ThiS is a small bacterial sulfur carrier protein that takes part in thiamine biosynthesis. Here it is the target of a 125-residue nanobody.

Target sequence: MPAILLNGEPHELAPDAAERTITRLLDTLGLKPQQVAVERNREIVPRASYPETTLEDGDQLEIVTFVGGG

Starting nanobody: QVQLVESGGGVVQPGRSLRLSCAASGSSFIIIIMGWYRQAPGKQRELVASIRDTNGRINYADSVKGRFTISRDNSKNTMYLQMNSLKPEDTAVYYCYARAIIIISDDEFKASDYWGQGTQVTVSS

The two are predicted to dock like this:
Amino acid sequence: MPAILLNGEPHELAPDAAERTITRLLDTLGLKPQQVAVERNREIVPRASYPETTLEDGDQLEIVTFVGGG
Amino acid sequence: QVQLVESGGGVVQPGRSLRLSCAASGSSFIIIIMGWYRQAPGKQRELVASIRDTNGRINYADSVKGRFTISRDNSKNTMYLQMNSLKPEDTAVYYCYARAIIIISDDEFKASDYWGQGTQVTVSS
């Protein structure tokens, strides 16, 4: 099982690449794209890229939730 | 942009305590991590303590565990370092560090590292 660091904590991902996108991760966490900013490996991921960004074993991901996001 | 301003440094005798503060200010930013680093003369800057704002996780260098305590006051965007049982080996310039997301627009963000100017802590008899 691939695993990432999510906000500093280990997080297991599905083995199927289609299920490892940032969009899918946000869905499993109950978060909406407009409510967050995502940093992957110390780089901001543009919101438009979430559906096509596949997370890999060893990625470091920070998800930050906005106050008042739509 | 984010500005970090440290305070609380000074000269103290071994065994005494000091409390450092770091205030973060600016517009349209969200903190990911804040921390304290220190640099003694002739040495590389080293992590002392950090606190991850996204989940509250705290890490300490082994050399300070049990003596130093990091904390946050979320209402003031301020971080503190309580330094108890100070030793001569703790003598260094202490730097506030933050990694923050800058909100440029609704869909545009930038993540950057920020450093304070440093505050001197000197522990000597």
């Amino acid at each position: 099982m691939p695993a990432i660091l999510l906000n500093g904590e280990p997080h297991e991902l599905a083995p199927d690449a289609a299920e490892r996108t940032i969009t899918r991760l946000l869905d499993t966490l109950g978060l909406k794209p407009q409510q967050v900013a995502v940093e992957r490996n110390r780089e901001i991921v543009p919101r438009a890229s979430y559906p096509e960004t596949t997370l890999e074993d060893g990625d470091q991901l920070e998800i930050v939730t906005f106050v008042g996001g739509g | 942009q984010v500005q970090l301003v440290e305070s609380g440094g000074g000269v103290v005798q071994p065994g005494r305590s000091l409390r450092l503060s770091c205030a973060a200010s600016g517009s349209s930013f969200i903190i990911i991590i804040m921390g304290w680093y220190r640099q003694a003369p002739g040495k590389q800057r080293e992590l002392v303590a950090s606190i991850r704002d996204t989940n509250g996780r705290i890490n300490y260098a082994d050399s300070v565990k049990g003596r130093f305590t990091i904390s946050r006051d979320n209402s003031k965007n301020t971080m503190y370092l309580q330094m108890n049982s100070l030793k001569p080996e703790d003598t260094a310039v202490y730097y506030c560090y933050a990694r923050a997301i800058i909100i440029i627009s609704d869909d545009e963000f930038k993540a950057s590292d920020y450093w304070g100017q440093g505050t001197q802590v000197t522990v000597s008899s």

The site on ThiS spans several strands and their neighboring loops. It includes the hydrophobic residues Ala37, Ile44, Val64 and Phe66, the acidic Glu9, Glu39 and Glu62, the basic Arg42 and Arg47, and a turn at Asn7 and Gly8. The nanobody meets it with its three binding loops, CDR1, CDR2 and CDR3. Residues are numbered sequentially along each chain, without an antibody numbering scheme.

Every structure and binding effect described here is computed, not measured. Each round mutates the best nanobody so far, called the reference, and compares the variant with it. The starting design is the first reference.

## Round 1: positions 32 and 52

I32P/R52I in the binder is expected to lower affinity for the target sharply. In the reference, Ile32 of CDR1 rests against the target's Glu62. Arg52 of CDR2 forms a salt bridge with that same glutamate and lies against the target's Asn7 and Gly8.

The variant cannot be placed reliably on ThiS. Isoleucine cannot replace a salt bridge, and proline may distort CDR1, but with both changed together neither can be singled out. The starting design remains the reference.

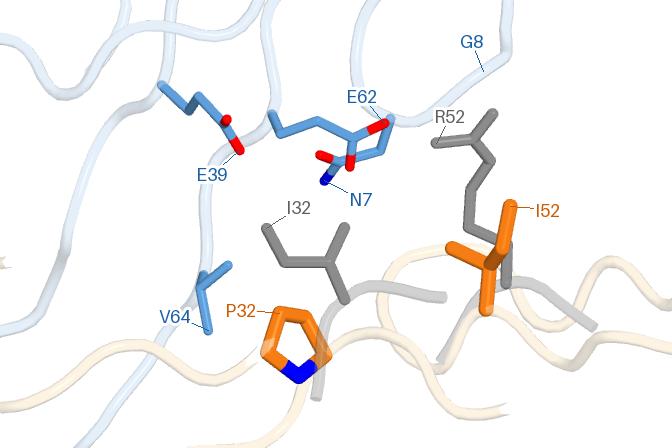
I32P/R52I near the target's Asn7, Gly8, Glu39, Glu62 and Val64, with old side chains in gray, new ones in orange and target residues in blue. Throughout, dashed lines are the polar contacts of just the one model drawn; only those that persist from model to model count as bonds in the text.

## Round 2: position 103

In the model, I103M renders the binder stickier toward the target. Ile103 in CDR3 has no consistent contact with ThiS, whereas Met103 settles against the target's Phe66.

Methionine is longer, unbranched and flexible, which probably lets it reach an aromatic ring that isoleucine misses. The gain comes despite the loss of a hydrogen bond between the binder's Thr54 and the target's Glu62. I103M joins the reference.

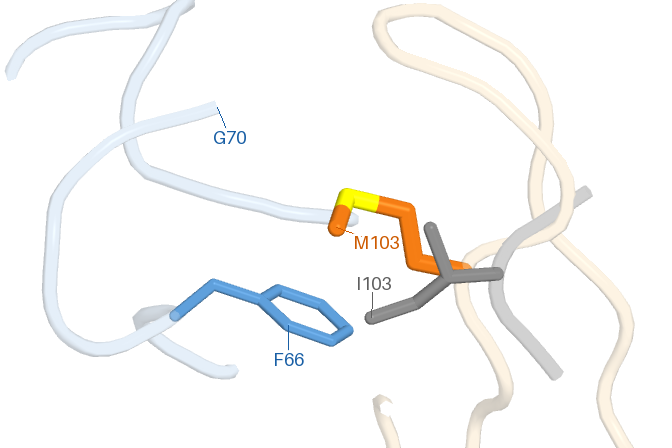
I103M with the target's Phe66 and Gly70.

## Round 3: position 111

For the A111T variant, the computed verdict is destabilizing for binding. Ala111 in CDR3 sits against the target's Ile44. Thr111 keeps that contact and also touches the target's Glu39, forming a hydrogen bond with it.

The added contacts do not explain the decline. Perhaps a branched side chain crowds the spot, or partly burying its hydroxyl costs more than the new bond returns. An extra hydrogen bond need not make a better design, and Ala111 stays.

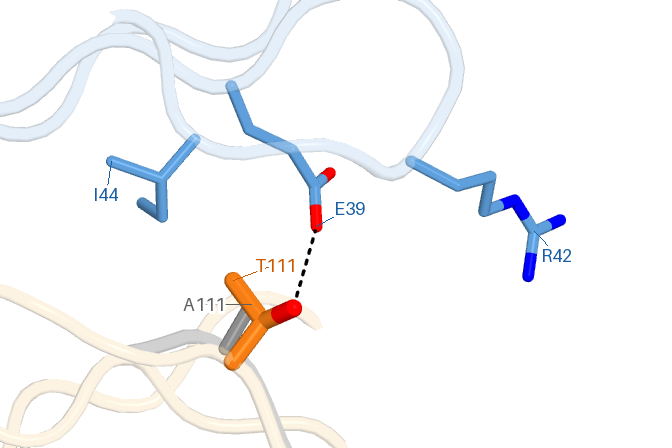
A111T with the target's Glu39, Arg42 and Ile44.

## Round 4: position 109

Applied to this binder, F109N is predicted to be highly detrimental to binding. Phe109 in CDR3 lies against the target's Ala37, Ile44, Arg47 and Phe66, covering much of the hydrophobic patch.

With asparagine there, no dependable binding pose emerges. A small polar amide can neither fill the ring's space nor shield those surfaces from water, which suggests that Phe109 is an anchor. It is retained.

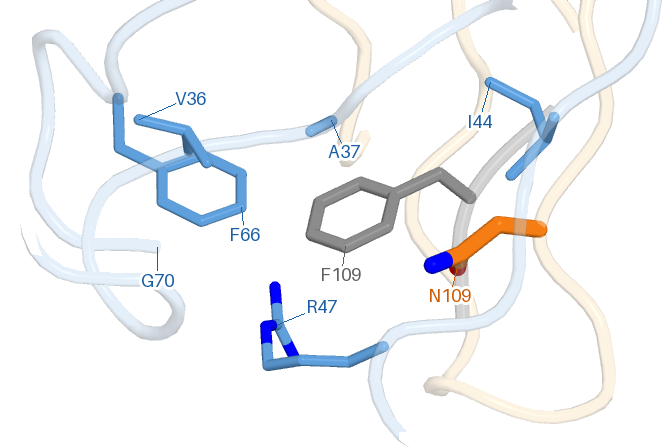
F109N with the target's Val36, Ala37, Ile44, Arg47, Phe66 and Gly70.

## Round 5: positions 101 and 110

If I101P/K110T were made, binding would probably be severely compromised. Both positions lie in CDR3. In the reference, Ile101 nestles against the target's Ile44, Val64 and Phe66, while Lys110 only grazes Ile44.

The model finds no convincing arrangement for the variant complex. Proline at 101 is the more natural suspect, since it shortens a well-packed side chain and restricts the backbone, but this round does not separate the mutations. Neither is kept.

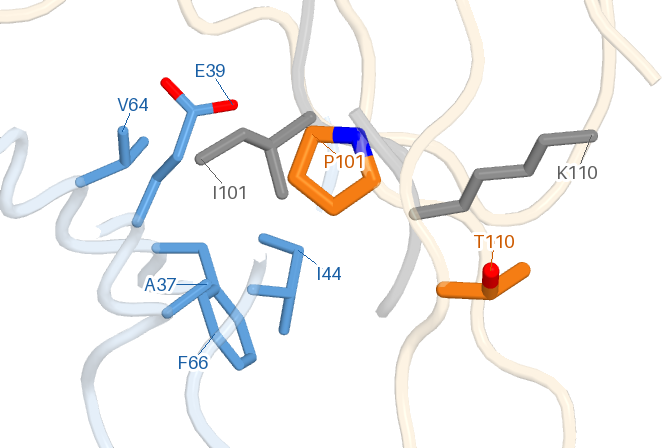
I101P/K110T with the target's Ala37, Glu39, Ile44, Val64 and Phe66.

## Round 6: positions 54 and 99

Relative to the reference, T54L/R99H is predicted to improve binding. In CDR2, Leu54 touches the target's Asn7, as Thr54 does. In CDR3, Arg99 forms a salt bridge with the target's Glu39 but also presses its positive charge close to the target's Arg42. His99 lies against both residues and hydrogen-bonds to each.

A mostly neutral histidine, able to donate and accept hydrogen bonds, plausibly suits a spot where opposite charges sit side by side. Leucine may contribute too, so the credit belongs to the pair. Both enter the reference.

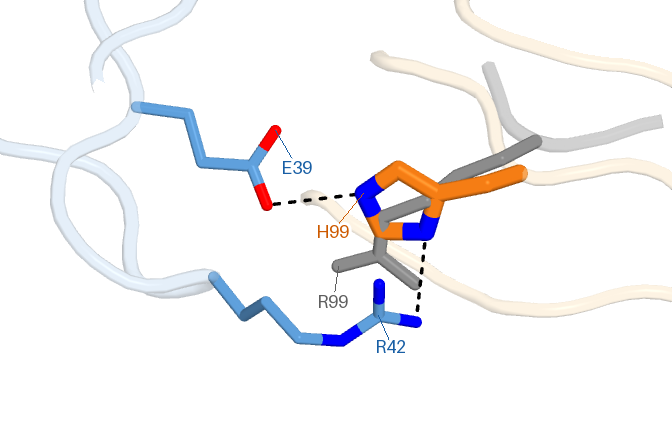
R99H with the target's Glu39 and Arg42.

## Round 7: position 106

D106V is expected to leave affinity for the target about the same. Asp106 in CDR3 has a backbone hydrogen bond with the target's Arg47, whereas Val106 only brushes that residue.

Losing both the bond and the negative charge makes little difference, so this position seems peripheral to the interface. With no clear gain, the reference keeps Asp106.

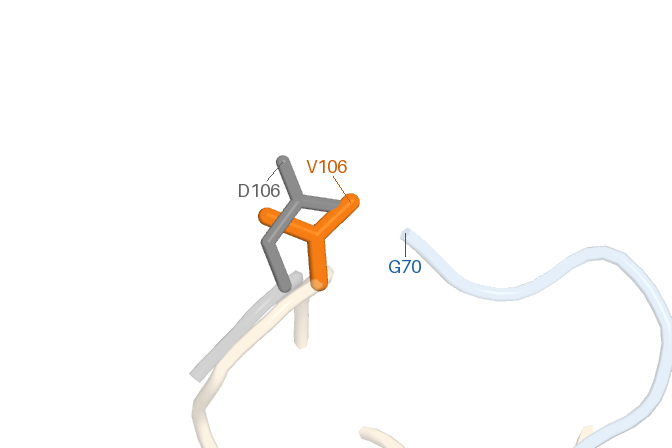
D106V with the target's Gly70.

## Round 8: position 101

I101K renders the modelled binder far less sticky toward the target. The mutation puts a charged side chain where Ile101 contacts the target's Ile44, Val64 and Phe66, and the variant has no trustworthy pose.

The target's Glu39 is nearby and might look like a partner for lysine. The likely obstacle is the cost of stripping water from a charge in mostly hydrophobic surroundings. Ile101 stays.

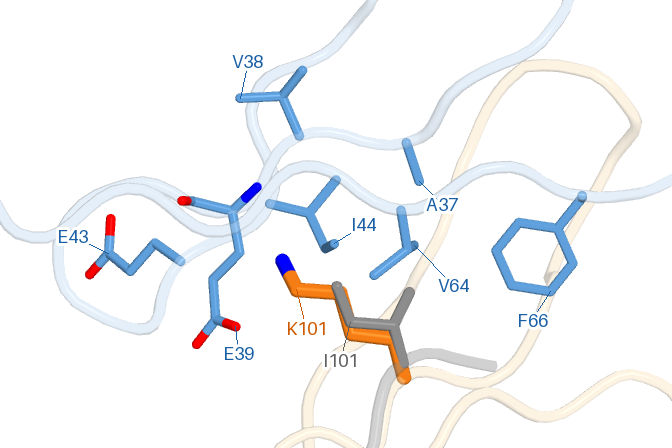
I101K, with the variant laid onto the reference pose, among the target's Ala37, Val38, Glu39, Glu43, Ile44, Val64 and Phe66.

## Round 9: positions 32 and 54

The prediction for I32N/L54D is strongly destabilizing for binding. In the reference, the binder's Ile32 touches the target's Glu62, and its Leu54 touches the target's Asn7. With both made polar, the model cannot settle on a complex.

Aspartate at 54 would bring a negative charge near Glu62, and asparagine at 32 would remove hydrophobic surface. Either or both could be responsible. The reference is unchanged.

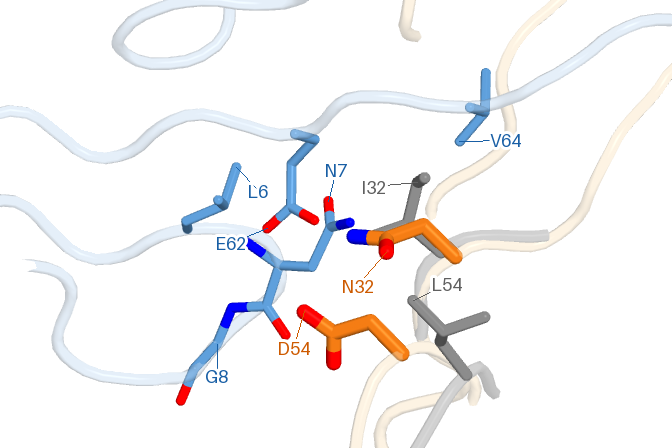
I32N/L54D, with the variant laid onto the reference pose, near the target's Leu6, Asn7, Gly8, Glu62 and Val64.

## Round 10: positions 55 and 106

N55W/D106Y is predicted to be detrimental to binding. In the reference, Asn55 of CDR2 hydrogen-bonds to the target's Glu9, while Trp55 merely leans on it. Tyr106 preserves the backbone hydrogen bond with the target's Arg47, and the binder's Arg52 gains one to the backbone of the target's Asn7.

Since position 106 tolerates valine, the lost polar contact at 55 is a reasonable suspect, though a bulky tyrosine could carry its own cost. Both mutations are dropped.

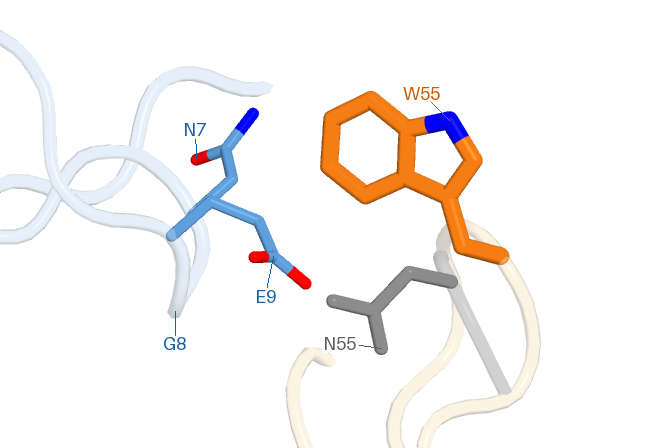
N55W with the target's Asn7, Gly8 and Glu9.

## Round 11: position 52

If R52Y were made, binding would probably be improved. Arg52 in CDR2 lies along the target's Asn7 and Gly8 and forms a salt bridge with its Glu62. Tyr52 packs against all three and hydrogen-bonds to both Glu62 and the Gly8 backbone. A rigid ring tipped with a hydroxyl seems to fit this polar corner better than a flexible charged chain.

Neighboring contacts adjust as well. The binder's Leu54 now reaches the target's Glu62 and Val64, and its Asn55 bonds to the Gly8 backbone. In CDR3, His99 loses its hydrogen bond to the target's Arg42, Ile101 its contact with Val64, and Phe109 its contact with Arg47. The balance is favorable, and R52Y joins the reference.

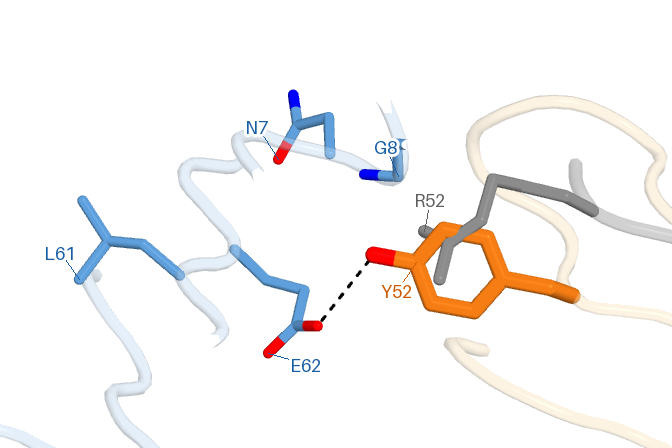
R52Y with the target's Asn7, Gly8, Leu61 and Glu62.

## Round 12: position 52

What Y52F does to predicted binding is reduce it greatly. The binder's Phe52 still lies against the target's Asn7, Gly8 and Glu62, but the hydrogen bonds to Gly8 and Glu62 are gone.

The two side chains differ only by a hydroxyl, making this an unusually clean comparison. Arginine and tyrosine both offer Glu62 a polar partner, whereas phenylalanine presumably covers it without compensation. Tyr52 stays.

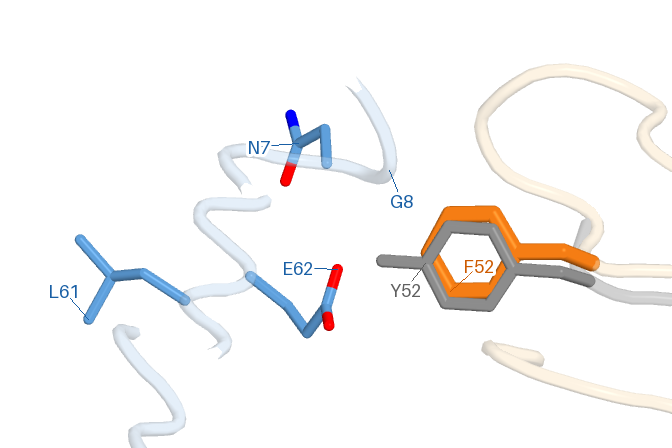
Y52F with the target's Asn7, Gly8, Leu61 and Glu62.

## Round 13: position 54

L54G is expected to lower affinity for the target substantially. The binder's Leu54 fits against the target's Asn7, Glu62 and Val64, while Gly54 makes no lasting contact.

Removing the side chain gives up that packing and may also loosen CDR2. This supports leucine's value in the present reference, although it does not reveal its share of the gain in round 6. Leu54 is retained.

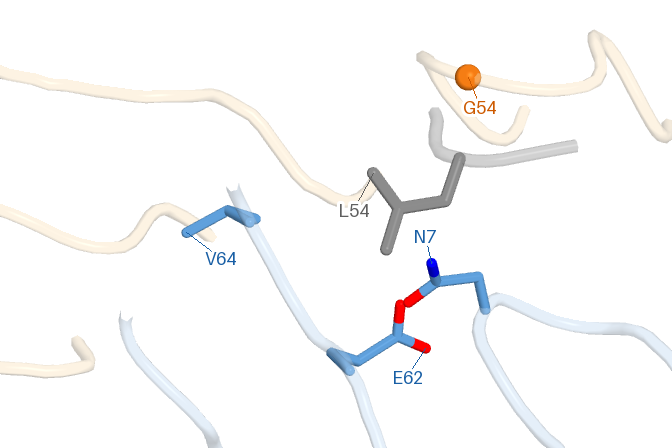
L54G with the target's Asn7, Glu62 and Val64.

## Round 14: position 111

Computationally, A111P makes the binder much less sticky toward the target. The contact between the binder's Ala111 and the target's Ile44 gives way to a complex that cannot be modelled with confidence.

Proline removes a backbone hydrogen-bond donor and constrains the loop. Taken with the threonine result, this suggests that the position needs a small residue that leaves the shape of CDR3 undisturbed. Alanine remains.

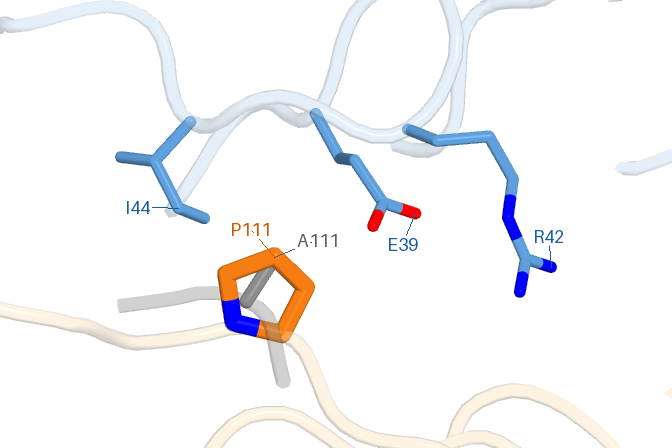
A111P with the target's Glu39, Arg42 and Ile44.

## Round 15: position 110

For K110W, the modelled verdict is heavily destabilizing for binding. Lys110 in CDR3 makes only glancing contact with the target's Ile44. Trp110 instead rests on the target's Gln34, and the whole nanobody shifts.

Over in CDR2, Tyr52 no longer packs against the target's Glu62, and Arg57 loses both its salt bridge with Glu9 and its hydrogen bond to the Gly8 backbone. The new contact apparently comes at the expense of more valuable ones elsewhere. Lys110 stays.

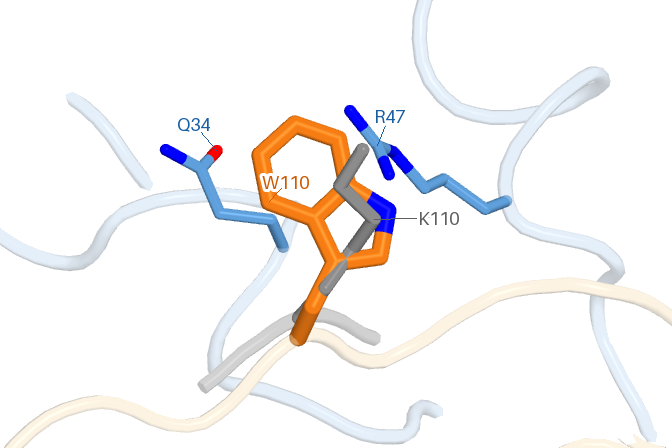
K110W, with the reference binder laid onto the new pose, near the target's Gln34 and Arg47.

## Round 16: position 101

Applied to the reference, I101V is predicted to be very detrimental to binding. The binder's Ile101 now contacts the target's Glu39, Ile44 and Phe66. Valine is only one carbon smaller, yet it yields no reliable pose.

The contacts alone do not account for so large an effect. Together with the lysine and proline variants, it suggests that both hydrophobic character and exact fit matter here. Ile101 is kept.

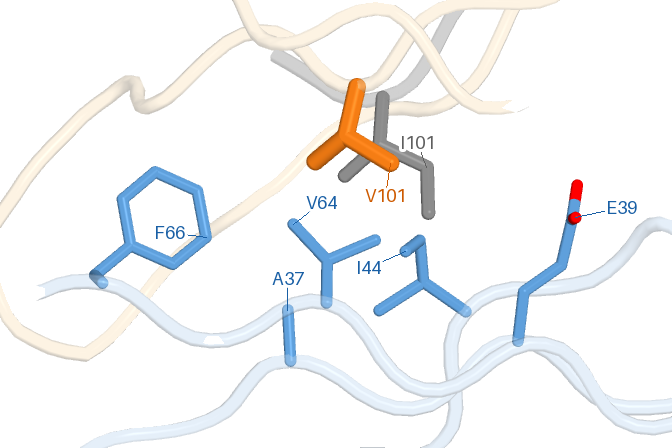
I101V with the target's Ala37, Glu39, Ile44, Val64 and Phe66.

## What ThiS wants from a binder

The best design overall is the reference from round 11, which carries R52Y/T54L/R99H/I103M. It is predicted to bind far better than the starting nanobody, and its interface is modelled with confidence.

Final nanobody: QVQLVESGGGVVQPGRSLRLSCAASGSSFIIIIMGWYRQAPGKQRELVASIYDLNGRINYADSVKGRFTISRDNSKNTMYLQMNSLKPEDTAVYYCYAHAIIMISDDEFKASDYWGQGTQVTVSS

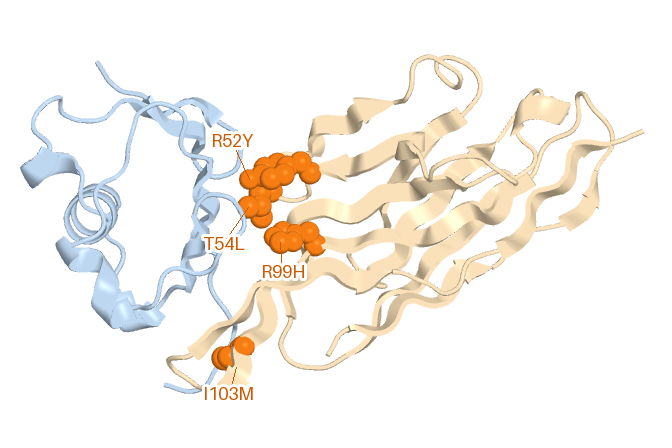
The final complex, with ThiS in pale blue, the nanobody in pale orange and the side chains that differ from the start as orange spheres.

The predictions favor close hydrophobic packing from CDR3 over the target's Ala37, Ile44 and Phe66. That means isoleucine at binder position 101, an aromatic ring at 109, a flexible methionine at 103 and a small alanine at 111.

Around the target's Asn7, Gly8, Glu9 and Glu62, they favor packing combined with hydrogen bonds from CDR2. Tyrosine at 52 supplies both, and leucine at 54 fills the space beside it. The binder's Asn55 and Arg57 engage Glu9, though neither is tested alone. Between the target's Glu39 and Arg42, histidine at 99 appears suitable, with the caveat that it arrives together with Leu54. Position 106 seems to allow more freedom.

The predictions argue against shrinking or charging position 101, making 109 small and polar, removing the hydroxyl of Tyr52 or the side chain of Leu54, and placing threonine or proline at 111 or tryptophan at 110. Both variants that replace Ile32 also fare badly, though each has a second mutation. Overall, the predictions favor new contacts that fit the existing pose and preserve the hydrophobic and polar anchors already in place.